Shaping a nanobody against a NifU N-terminal domain protein

The target is a NIF system FeS cluster assembly NifU N-terminal domain-containing protein, and the sequence used may represent a single domain. Its site is largely helical, with leucine, methionine and aromatic side chains lying among charged residues.

Target sequence: MTEKSGQSDPLYRELILDHYKNPRNFGTLKDAASEAEDSNPLCGDEIKIGIKVKDSKIADVKYVCSGCAISTAGASLLSEYAKGKRLDDVRRLDRKFILKMLGINPGPARIKCALLPLKALKLAIYSYLGLKFKGTLGNP

Starting nanobody: QLQLVESGGGLVQAGGSLRLSCTASGSTLLMGWFRQGPGKEREFVAVIYLLIDTTYYVDSVKGRFTISRDNAKNTLYLQMNSLKSEDTAVYYCAAVPPSDVSKVYWGKGTRVTVSS

Residues are numbered sequentially along each chain, not by an antibody scheme. Each mutant is compared with its parent, the best design so far. All structures and outcomes are model predictions, and experiments could show something different.

The first mutant combines L30F, Y49K and P98L. In the parent, L30 rests against target L11 and Y12, and the backbone of P98 hydrogen-bonds to target K100. Binder Y49 contacts target Y12, L15 and L77 and hydrogen-bonds to the backbone of target M101. The combination ranks far lower, and no reliable bound arrangement emerges. Losing the tyrosine ring is a plausible cause, but the edits cannot be separated here.

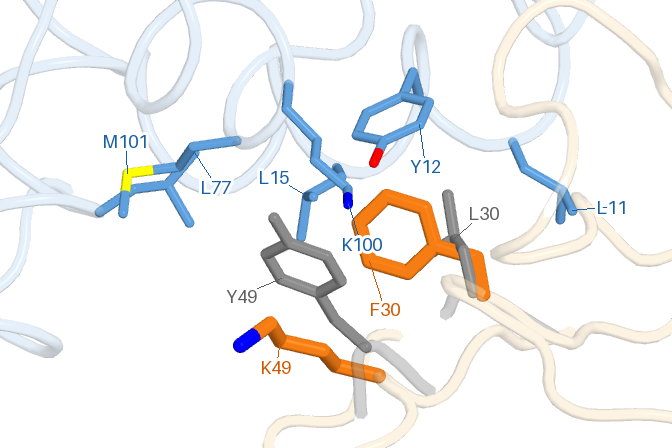
Y49K and L30F overlaid on the parent's pose near target L11, Y12, L15, L77, K100 and M101, with old side chains gray, new ones orange and target residues blue. Dashes in these pictures mark polar contacts in a single prediction; some don't hold up in repeat predictions, and the text doesn't count them.

L29N replaces a binder leucine that lies against target K100. The edit is predicted to be harmless, ranking about level with the parent, and is not kept. The asparagine hydrogen-bonds to target Y12, which may offset the lost packing.

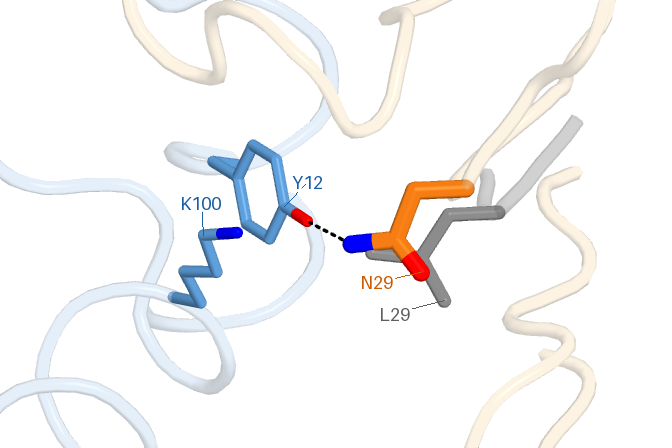
L29N beside target Y12 and K100.

The next mutant joins L30F with I52V and S102L. Besides the contact of binder L30 with target L11 and Y12, this involves I52, which meets target Y81, and S102, which grazes target S8. Together the edits are predicted to impair binding severely, and the nanobody has no dependable placement. Phenylalanine may crowd position 30, although it is never tested alone.

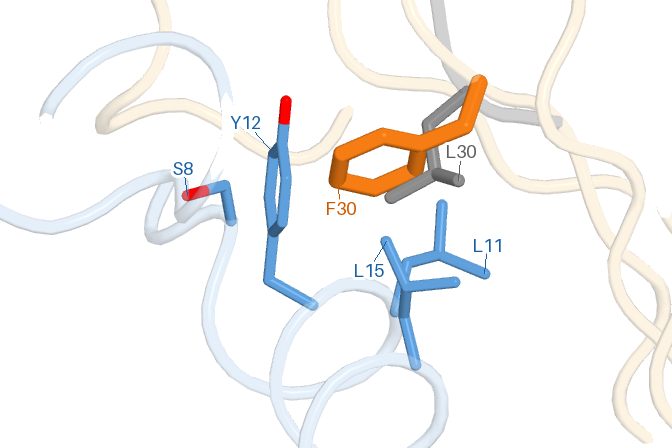
L30F overlaid on the parent's pose, with target S8, L11, Y12 and L15.

L30A, Y49D and S102T again alter the leucine and tyrosine that meet at target Y12, along with the serine near target S8. This mutant ranks far worse, and its bound geometry is uncertain. Alanine and aspartate both remove nonpolar surface, which probably leaves the target's leucines poorly covered.

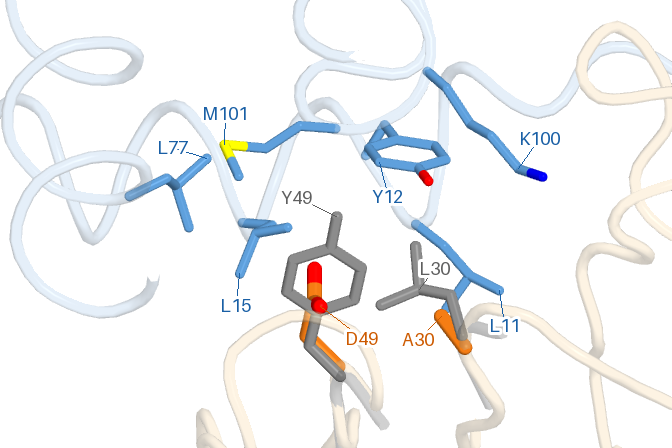
Y49D and L30A overlaid on the parent's pose, with target L11, Y12, L15, L77, K100 and M101.

Another mutant pairs Y49D and S102T with L29Q, changing the leucine beside target K100 and leaving binder L30 intact. The set is predicted to be harmful, though less drastically so. It too lacks a trustworthy pose, suggesting that keeping L30 is not enough to hold the interface together.

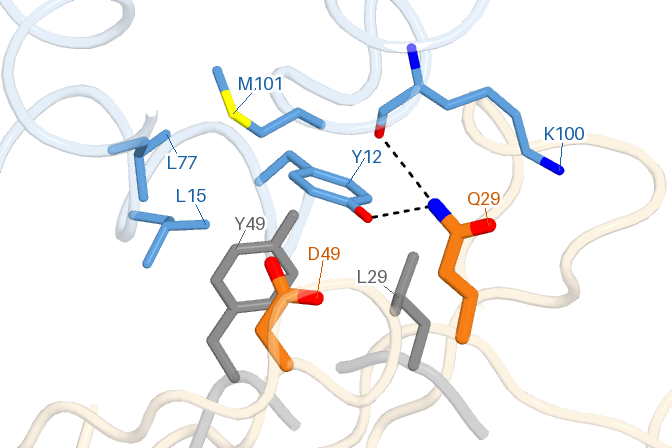
Y49D and L29Q with target Y12, L15, L77, K100 and M101.

Y49V changes only the tyrosine that spans target Y12, L15 and L77 and reaches the M101 backbone. It is predicted to destabilize the complex greatly, and no new contacts can be assigned with confidence. Valine is nonpolar but short and has no hydroxyl, so hydrophobic character alone appears insufficient here.

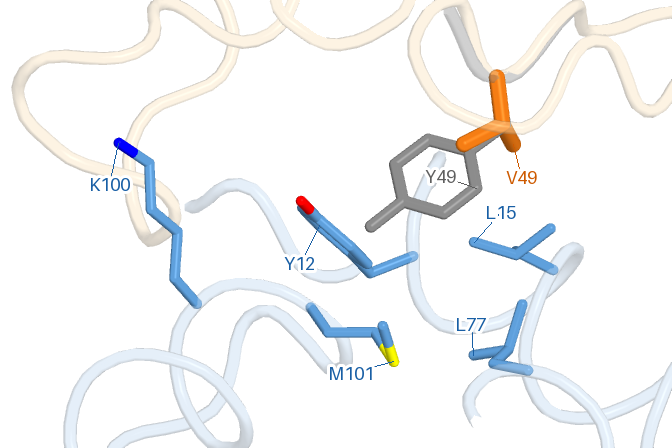
Y49V overlaid on the parent's pose, among target Y12, L15, L77, K100 and M101.

Y49D alone puts a carboxylate in place of the same ring. The mutant ranks far lower, without a settled binding mode, and the starting design remains the parent. Burying a charge among the target's leucines should be costly, but since valine also fares badly, the common problem is more likely the loss of tyrosine's reach, ring or hydrogen bond.

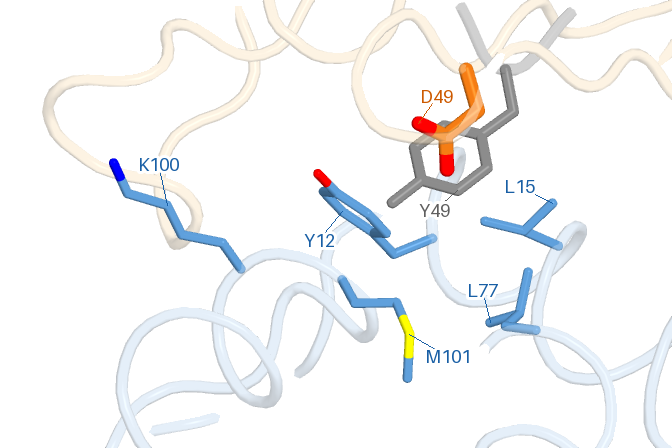
Y49D among target Y12, L15, L77, K100 and M101.

P98Q edits the proline in the nanobody's third binding loop whose backbone bonds to target K100. It is predicted to improve binding, and this mutant becomes the parent. The glutamine only brushes target K100, and binder V101 loses its contact with target G103, so the contacts do not explain the gain. Removing proline's constraint may let the loop settle more favorably.

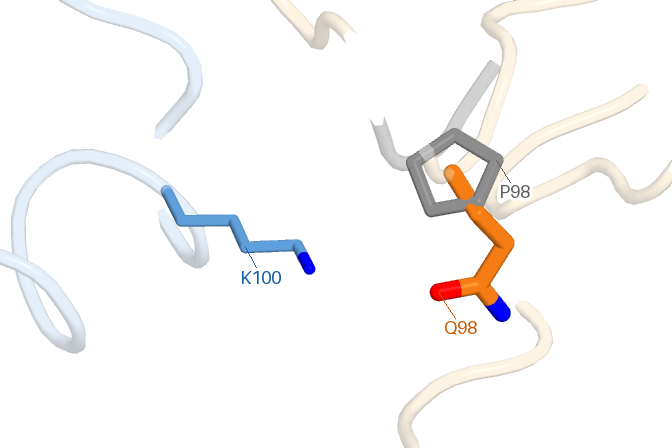
P98Q beside target K100.

On this parent, M31T, L51G and V96G are made together. Binder M31 scarcely reaches target L11, whereas L51 nestles against target Y81, F97 and M101, and V96 against target L11 and Y12. A large drop in rank follows. T31 stays marginal, G51 keeps no stable contact, and G96 only skims target L11. The neighbors rearrange: binder Y49 trades target L77 for M101, binder A94 loses target L11, and binder L30 and V104 gain target L15 and L11, respectively. The glycines probably strip away useful packing and loosen the loops, though no edit can be singled out.

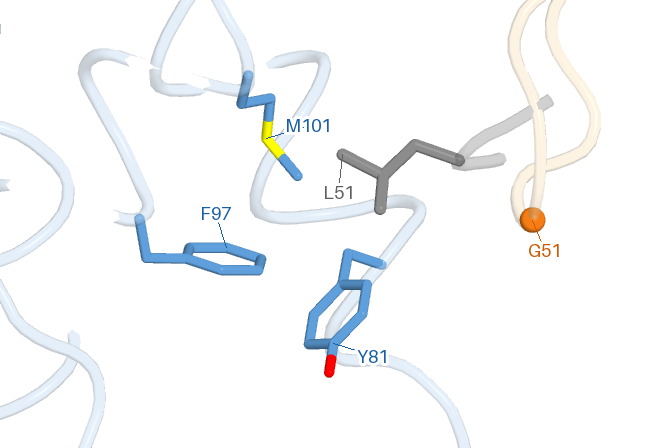
L51G facing target Y81, F97 and M101.

L30I swaps the leucine on target L11 and Y12 for its isomer. The edit is predicted to be very harmful, leaving the nanobody's position uncertain. Isoleucine is similarly hydrophobic but branches nearer the backbone, so shape seems to matter, at least with this parent's surrounding residues.

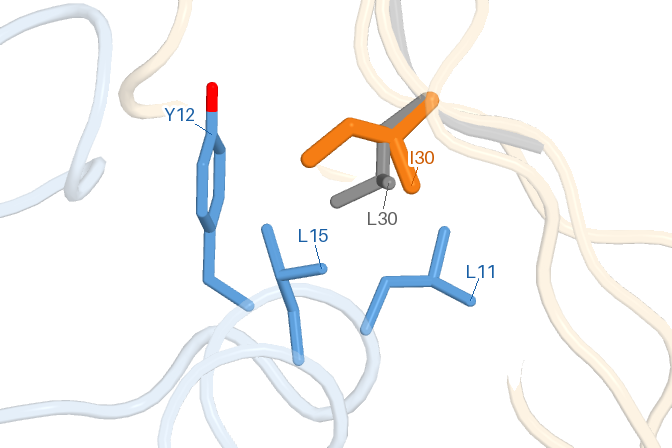
L30I overlaid on the parent's pose, with target L11, Y12 and L15.

L29N is now made alongside the retained Q98, again removing the leucine at target K100. The rank is essentially unchanged, and the parent stays. N29 once more hydrogen-bonds to target Y12. Binder Y49 takes over from L51 at target M101, and binder V101 shifts from target Y12 to G103, exchanges that may roughly cancel.

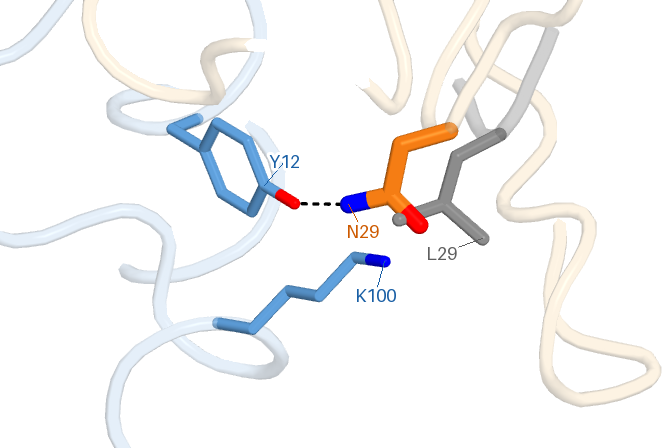
L29N in the Q98 background, with target Y12 and K100.

T54E replaces a threonine that hydrogen-bonds to target R24. It ranks far worse, and no convincing complex is modelled. Although glutamate could in principle pair with arginine, it may be too long for the space or be repelled by nearby target E80.

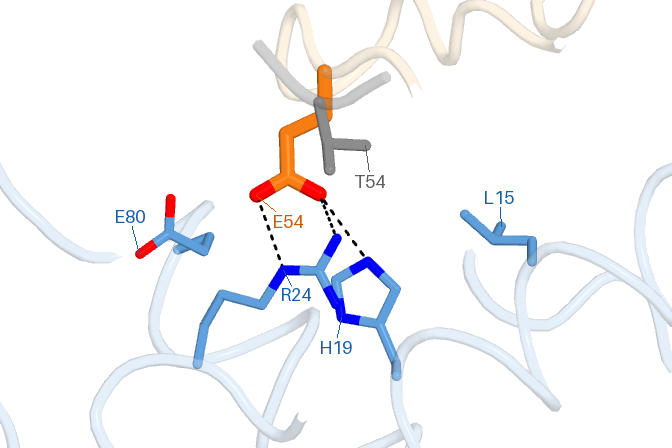
T54E with target L15, H19, R24 and E80.

V104T alters a valine in glancing contact with target D9, P10 and L11. Predicted to stabilize the complex, it joins P98Q in the parent. The threonine hydrogen-bonds to target D9 and sits against P10, while binder Y49 adds packing with target M101. Because threonine is close to valine in shape, the benefit likely comes from offering a hydroxyl to a polar part of the site.

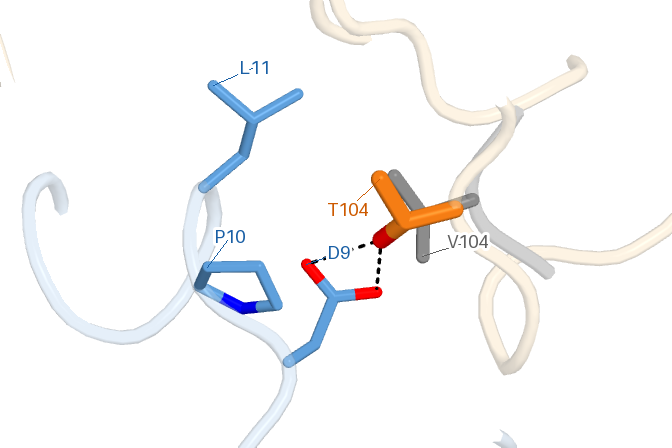
V104T beside target D9, P10 and L11.

G32F, A94V and V101M each enlarge a binder residue. G32 lies just within reach of target L11, A94 presses against it, and V101 contacts target Y12 and K100. Binding is predicted to be strongly impaired, and the mutant cannot be placed reliably. Overfilling the space around target L11 is a reasonable explanation, although the methionine may also contribute.

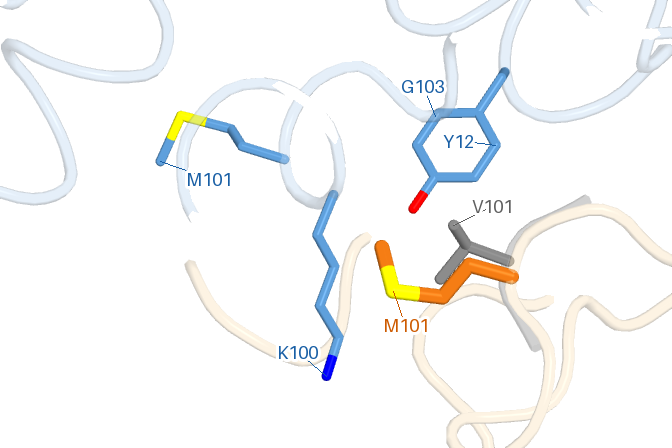
V101M overlaid on the parent's pose, with target Y12, K100, M101 and G103.

L29Q, L30I and T104Q come next. In the parent, L29 meets target K100, L30 covers target L11, Y12 and L15, and T104 engages target D9 and P10. This mutant ranks higher, and all three edits are carried forward. Q104 lies along target D9, P10 and L11 and hydrogen-bonds to the L11 backbone. I30 preserves the leucine's contacts, and Q29 only lightly touches target Y12 and K100. Binder Y49 shifts its packing from target M101 to Y12, binder V96 moves from target L11 to D9, and binder V101 leaves target Y12. The longer reach of Q104 may help, but its share is not isolated. Since L30I alone ranks far lower on an earlier parent, its effect appears to depend on the accompanying residues.

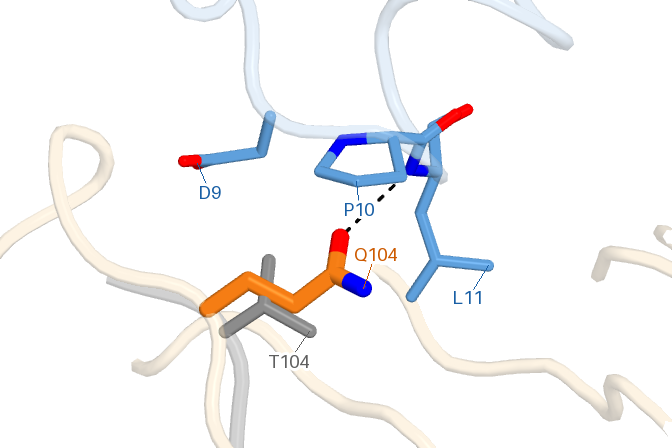
T104Q beside target D9, P10 and L11.

Y56Q replaces a binder tyrosine lying against target D18. The result ranks far below the parent, with no well-defined pose, and is discarded. A flexible amide probably cannot supply the broad, rigid surface that the ring presents to this helix.

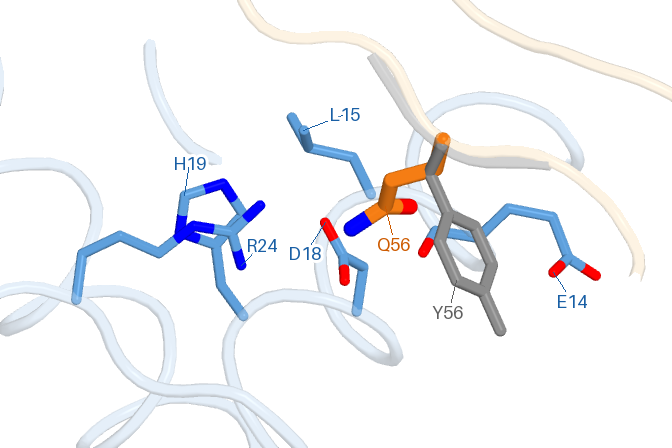
Y56Q overlaid on the parent's pose, with target E14, L15, D18, H19 and R24.

The best design therefore differs from the start by L29Q, L30I, P98Q and V104Q. It ranks far higher than the starting nanobody, and its interface is predicted with confidence.

Best design: QLQLVESGGGLVQAGGSLRLSCTASGSTQIMGWFRQGPGKEREFVAVIYLLIDTTYYVDSVKGRFTISRDNAKNTLYLQMNSLKSEDTAVYYCAAVPQSDVSKQYWGKGTRVTVSS

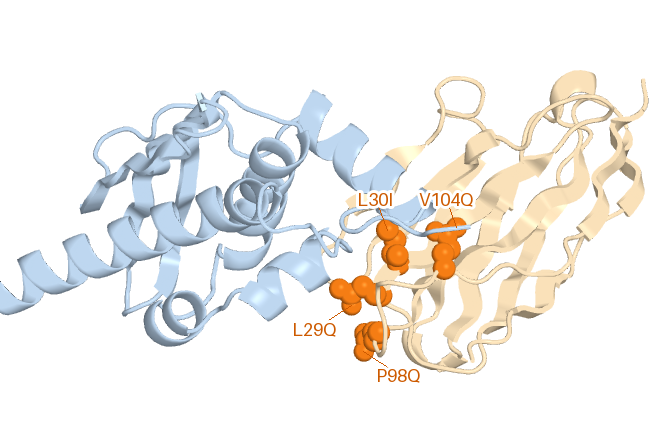
The whole complex, with the target pale blue, the nanobody pale orange and the side chains changed by L29Q, L30I, P98Q and V104Q as orange spheres.

The predictions favor a binder that covers target L11, Y12 and L15 with closely fitted nonpolar side chains. Binder position 49 is best left as tyrosine, which also reaches target L77 and the M101 backbone. Position 30 suits leucine, or isoleucine in the company of Q29 and Q104. Binder F34, V47, A94 and V96 complete this region, while L51 and I52 cover the patch around target Y81, although none of these is tested individually.

On the polar parts of the site, the predictions favor binder T54, hydrogen-bonded to target H19 and R24, and the ring of binder Y56 against target D18. Position 104 benefits from a neutral hydrogen-bonding side chain near target D9 to L11. Glutamine is preferred to proline at 98, where the backbone bond to target K100 reappears in the best design, and position 29 tolerates an amide. The changes to avoid, by the same predictions, are short or charged residues at 49, glutamate at 54, glutamine at 56, and combinations that cut 51 and 96 to glycine or add bulk around target L11.